# Editing a nanobody against a beta flower protein

An arginine stands out on a loop of the target, where it meets two acidic side chains of the starting nanobody beside a patch of leucine and aromatic residues. The target is a 4-fold beta flower domain-containing protein from Candidatus Competibacteraceae. All structures and binding outcomes here are computed, not measured.

Target sequence: MTLGGFGVAGDEQNGSACIPVFKWTGAYAGFFQSDSLYDRFGRYLGWREADGRVWKHDGSLLGRVMAEHYLARDQRALPERRTPQVPPVPASPPLPSPPRPHPIPWMGCRDPLEDLLRMPALGELIGRWHSPSESLTFSEAGDFQWAAADATGMASGRWELRGQELWLHWEGVEEPERRYWIIEFTGDSLLLRWLREAGRSLPFRLQREHLPSPLPPDVADESQTA

Starting nanobody: DVQLVESGGGLVQPGGSLRLSCVASGFTISDSYTGWVRQAPGKGLEWVSYISDEGFIDYADSVEGRFAISRDNAKNTLYLQMNRLKPEDTAVYYCAKEYVNPDLNPYGDKFIAGQGTQVTVSS

Co-folded model of the target and the binder:
């Protein structure tokens, strides 16, 4: 294709610079690669235009780049939209940037990354969380209970929230500690990824159970029947 | 009841390709962790590839770049495209559904599999 073709000699040397992006708390939140915005795990969030405005992949306004490394959402911004884009494949993330001092808040704005990428407070994890195949119940006392959805298995252990990491200490296993990155938290949804030292893991999601009905006899004091 | 029916295996020469299919019933594949497990002669079971309910995909190192897992949620069907096949890929291939997520649960895999389909790569 010769449609205005040209040499690409400039592309050989520095084509992959990433610009780190932070929440107003100073926490590393993700990065720009060219004009694409990604979270810290390389998931596509949206794109930046030349005027500094940043759009979510669904076409809604996320905010504007401020001080190179932050976003700010003007709460009075006009309800403009862009054509939704299909998210590209996840990018390979750079090494996480260390935390930074808090910026001075931008008046009339809020930190859109705090909403989009919020992390749970300790008490917000308490309760029952499930997938189609299994459940985890976190207690205020620091215990958790695990159960298979089909009632074929139960397990328990201790849990701890350390920053953006959920730590589970499983009882009765040879390697009892597993640490999970909290990739996404919405209050009702928790996306986790096991931080294993060797090999790979995939993210998985748990949904909060909203209706605290009486525990079924099988769940509350289930004995394993073989 | 949960059922998995594999098809598409056969005899192929090294460097050839095959596409395996797995029709699932009794559950929705997009709500589950599903994938492909194989057993070579005289060996144990090996996860080849799997896809999470969120659509994240992983592969064993031995097949990465050569195999591609996919699914068609409307047909409740899982696929494995196998390219550049090698004699060491010879195995019975099983479509599998996990009862529990091994990335969460350390007590080992619980899964259900179909009857399997034989893939033979002649040397």

Numbering runs sequentially along each chain, not by an antibody scheme. Each design is built from and compared with the reference, the best design so far.

## Serine in place of Asp103

The binder's Asp103 lies against target Ser201 and Phe204 and hydrogen-bonds to Arg178 and the Leu202 backbone. What does serine do here?

Computed binding is about level, and the reference stays. Serine loses both hydrogen bonds but keeps target Phe204, touches Trp194 and bonds through its backbone to Tyr180. The gains and losses may cancel.

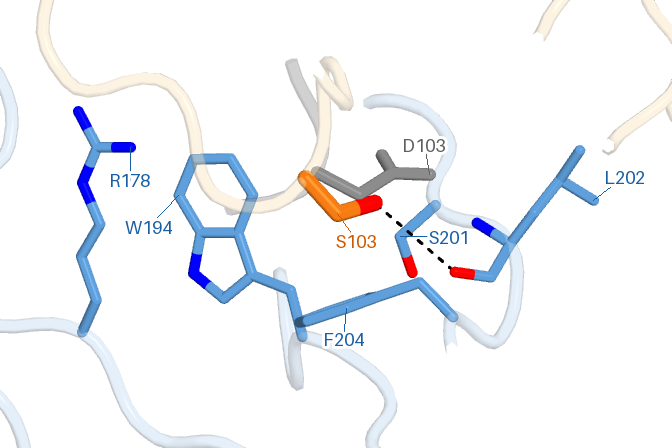
Serine (orange) in place of Asp103 (gray), with target Arg178, Trp194, Leu202 and Phe204 in blue. Only one of the repeated predictions is pictured each time, with dashes for its possible hydrogen bonds; only those that persist from model to model count as bonds in the text.

## Asparagine in place of Asp103

What if Asp103, bonded to the target's Leu202 backbone, becomes its uncharged counterpart, asparagine?

The calculation shows no real preference, so aspartate remains. Asparagine preserves that bond and the contacts with target Ser201 and Phe204, suggesting that the charge is dispensable.

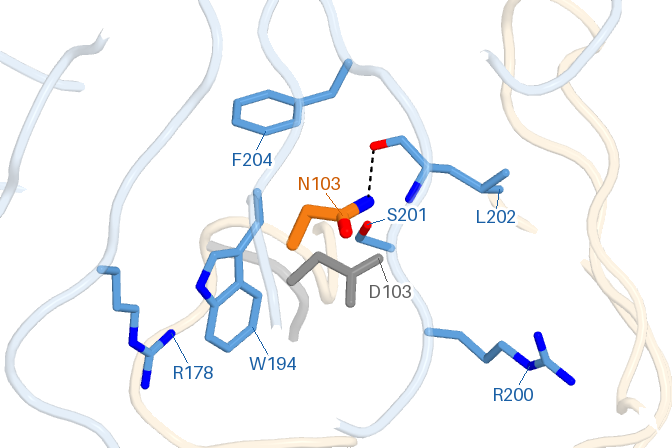
Asparagine in place of Asp103, with target Arg178, Ser201, Leu202 and Phe204.

## Tryptophan in place of Tyr33, histidine in place of Asp58

The binder's Tyr33 grazes target Pro203 and Phe204, while its Asp58 touches target Leu202 and forms a salt bridge with Arg200. How do tryptophan at 33 and histidine at 58 fare together?

Computed binding goes up, and this design becomes the reference. Trp33 rests on target Leu202 and Phe204, and His58 touches Arg200 and Leu202 without the salt bridge. Tryptophan's larger ring plausibly covers more hydrophobic surface, but neither edit can be credited alone.

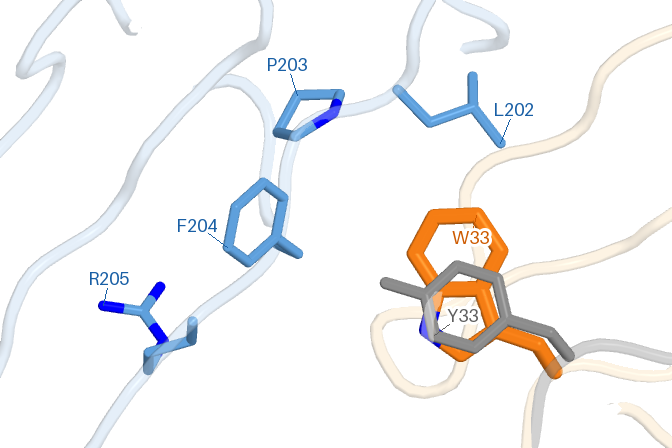
Tryptophan in place of Tyr33, with target Leu202, Pro203, Phe204 and Arg205.

## Asparagine in place of Asp53

The binder's Asp53 only skims target Ser131 and Pro132. Does changing it to asparagine matter?

The edit is predicted to impair binding and is dropped. Asparagine still skims target Pro132, and the contacts do not explain the loss.

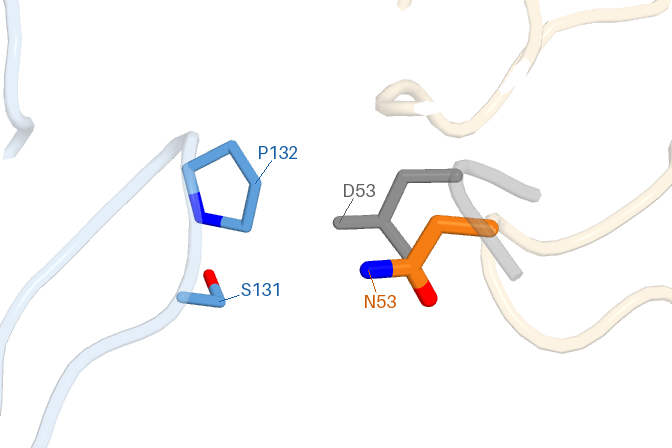
Asparagine in place of Asp53, with target Ser131 and Pro132.

## Glutamate in place of Tyr50

The binder's Tyr50 leans on target Leu202. What follows when its ring gives way to glutamate?

The design is superior by the score, and Glu50 joins the reference. It hardly reaches target Leu202 and gains no contacts. Attraction to the target's nearby, positively charged Arg200 is one possible reason.

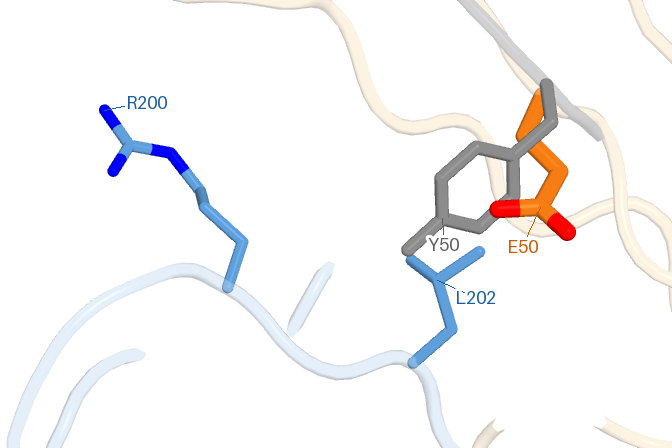
Glutamate in place of Tyr50, with target Arg200 and Leu202.

## Isoleucine in place of Asp103

Asp103 now touches target Trp194, Ser201 and Phe204 and hydrogen-bonds to Arg178, Tyr180 and Leu202. How does nonpolar isoleucine compare?

Computed binding goes down, so aspartate stays. Isoleucine contacts target Trp194, Arg200 and Phe204 but loses the bonds to Arg178 and Leu202. Serine loses those without penalty, so the likelier problem is a branched, greasy side chain in a partly polar spot.

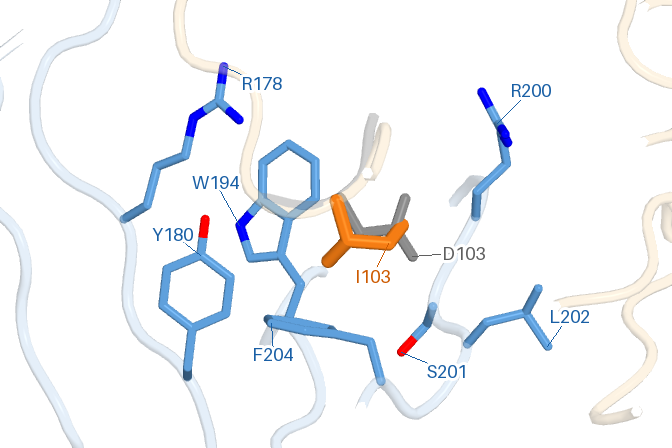
Isoleucine in place of Asp103, with target Arg178, Trp194, Arg200, Leu202 and Phe204.

## Leucine in place of His58

The binder's His58 sits against target Arg200 and Leu202. What happens with leucine there?

The calculation disfavors it, and histidine is kept. Leucine touches the same two residues, while the binder's Phe56 loses target Pro84 and Gln85. A compact polar ring may be a better neighbor for arginine.

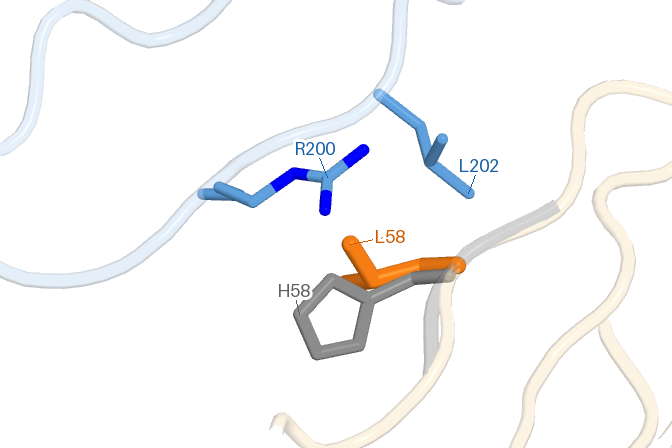
Leucine in place of His58, with target Arg200 and Leu202.

## Arginine in place of Ser52, glutamate in place of Gly55

The binder's Ser52 brushes target Leu202 and Pro203, and its Gly55 brushes target Pro84. What do arginine at 52 and glutamate at 55 bring?

The pair is inferior by the score and is set aside. Arg52 touches target Leu202 and bonds to the Pro203 backbone, while Glu55 finds no lasting partner. The binder's Trp33 and Glu54 lose their packing against target Leu202 and Arg205, respectively. Crowding may be responsible, though the two edits cannot be separated.

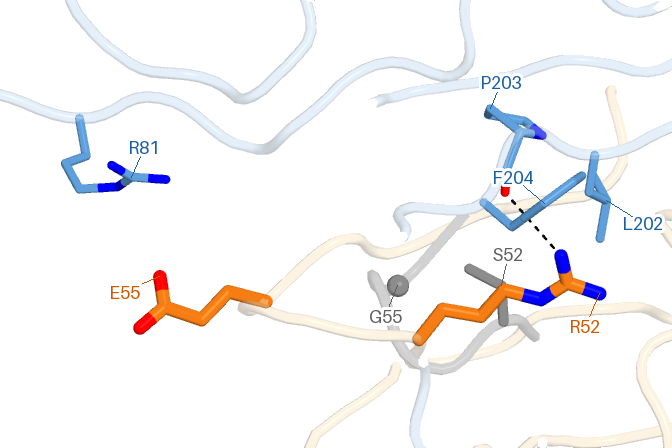
Arginine in place of Ser52 and glutamate in place of Gly55, with target Arg81, Leu202, Pro203 and Phe204.

## Glycine in place of Val100

The binder's Val100 contacts target Trp146 and Ala148. What is the effect of glycine, which has no side chain?

Computed binding goes up sharply, making this the reference. Gly100 only grazes target Ser133, while the binder's Glu50 now settles against target Arg200. Glycine may relieve crowding or let the binder's loop bend more easily, though the contacts alone do not explain so large a gain.

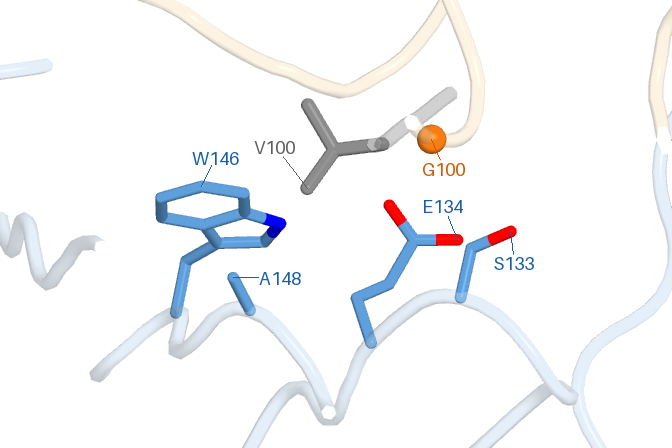
Glycine in place of Val100, with target Ser133, Glu134, Trp146 and Ala148.

## Tyrosine in place of Glu50

In this reference, Glu50 forms a salt bridge with target Arg200. How does the original tyrosine perform now?

It is predicted to impair binding, so glutamate remains. Tyrosine touches target Arg200 and Leu202 and hydrogen-bonds to the arginine. Both directions of this swap suggest that the negative charge is worth more than the ring.

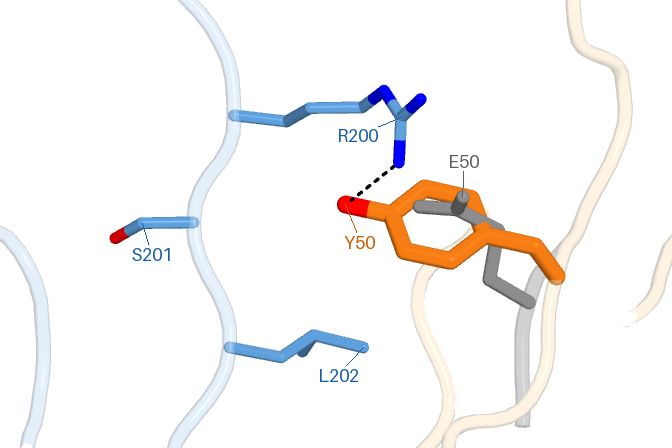
Tyrosine in place of Glu50, with target Arg200, Ser201 and Leu202.

## Tyrosine in place of His58

What if His58, lying against target Arg200 and Leu202, becomes the larger tyrosine?

Computed binding goes down steeply, and the edit is discarded. Tyrosine keeps only target Leu202. The binder's Glu50 no longer packs against target Arg200, and its Glu54 loses the salt bridge to target Arg205. Despite new contacts from the binder's Trp33 and Asp53, the bigger ring seems to shift the interface unfavorably.

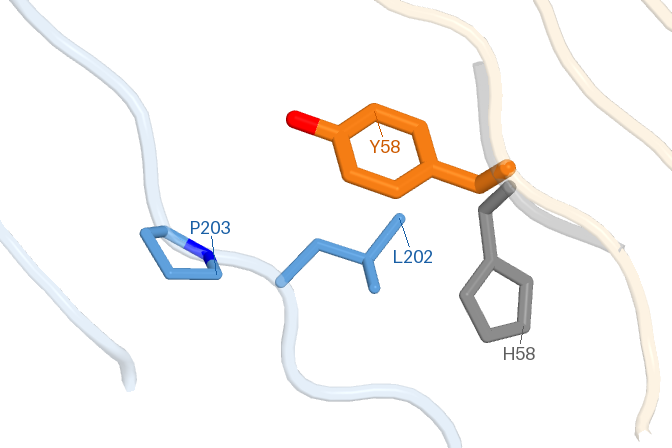
Tyrosine in place of His58, with the old binder overlaid on the new pose beside target Leu202 and Pro203.

## Tyrosine in place of Phe56

The binder's Phe56 covers target Leu202 and Pro203. What difference does tyrosine's hydroxyl make?

The designs are about equal by the score, and phenylalanine stays. Tyrosine keeps both contacts, hydrogen-bonds to target His57 and reaches the target's Asp58, Pro84, Gln85 and Val86. The cost of taking the hydroxyl out of water may offset these additions.

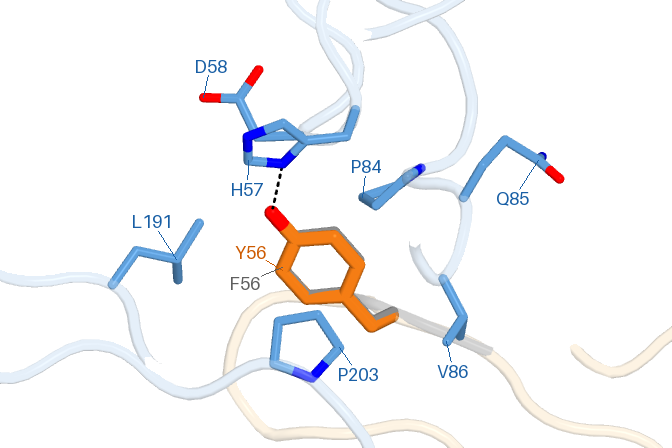
Tyrosine in place of Phe56, with target His57, Asp58, Pro84, Gln85, Val86 and Pro203.

## Glutamate in place of His58

How does the design respond when His58, next to target Arg200 and Leu202, becomes negatively charged glutamate?

The calculation strongly disfavors it, so histidine remains. Glutamate touches only target Leu202, and the binder's Glu50 loses its packing against Arg200. The two binder glutamates may repel each other; the starting design has an acid at 58 but none at 50.

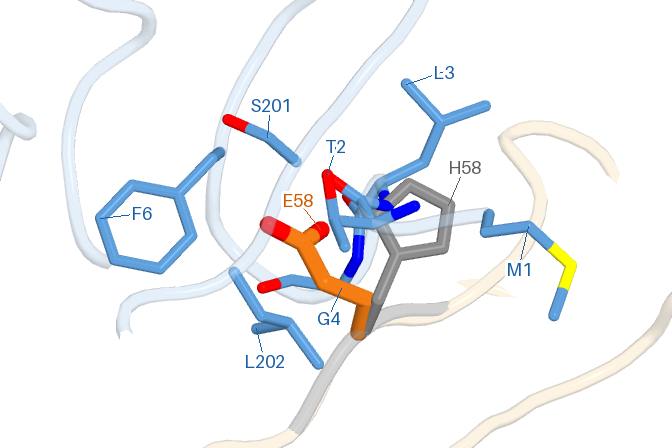
Glutamate in place of His58, with the old binder overlaid on the new pose near target Met1, Leu3, Phe6, Ser201 and Leu202.

## Isoleucine in place of Trp33

The binder's Trp33 spans target Leu202 and Phe204. How does isoleucine, smaller but still hydrophobic, fare?

It is predicted to impair binding severely, and tryptophan is retained. The variant cannot be placed reliably on the target, so its contacts are unknown. The broad ring may be needed to anchor this patch.

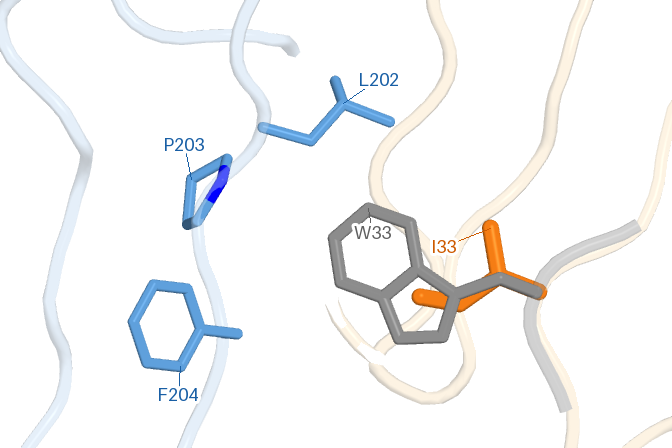
Isoleucine in place of Trp33, with the variant overlaid on the earlier pose beside target Leu202, Pro203 and Phe204.

## The resulting design

The best design carries tryptophan in place of Tyr33, glutamate in place of Tyr50, histidine in place of Asp58 and glycine in place of Val100. It is far superior to the start by the score, and its interface is confidently predicted.

Final sequence: DVQLVESGGGLVQPGGSLRLSCVASGFTISDSWTGWVRQAPGKGLEWVSEISDEGFIHYADSVEGRFAISRDNAKNTLYLQMNRLKPEDTAVYYCAKEYGNPDLNPYGDKFIAGQGTQVTVSS

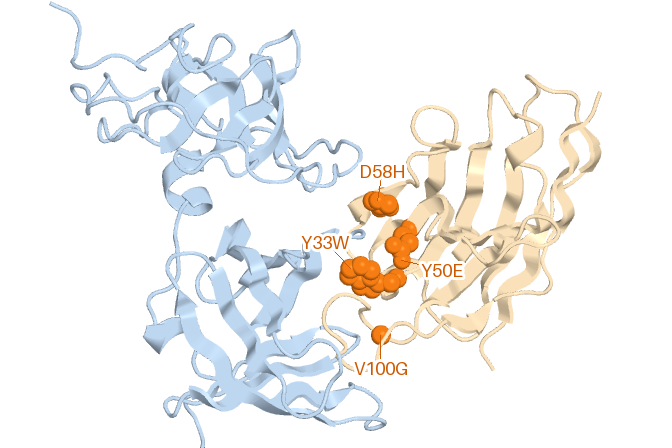
The final complex, with the target pale blue, the binder pale orange and the side chains that differ from the start as orange spheres.

## What this target wants from a binder

The predictions favor rings around the target's Leu202, Pro203 and Phe204: tryptophan at binder position 33, phenylalanine or tyrosine at 56, and histidine at 58. Beside them, binder glutamates at 50 and 54 pair with target Arg200 and Arg205, though only position 50 is tested.

In the binder's long loop, the predictions favor glycine at 100 and a small polar residue at 103. The unedited Leu104, Pro106 and Tyr107 supply hydrophobic contacts around target Trp146.

The calculations argue against isoleucine at binder positions 33 or 103, tyrosine at 50, asparagine at 53, and arginine at 52 combined with glutamate at 55. At 58 they disfavor leucine and, more strongly, tyrosine and glutamate. Extra contacts alone do not ensure better computed binding.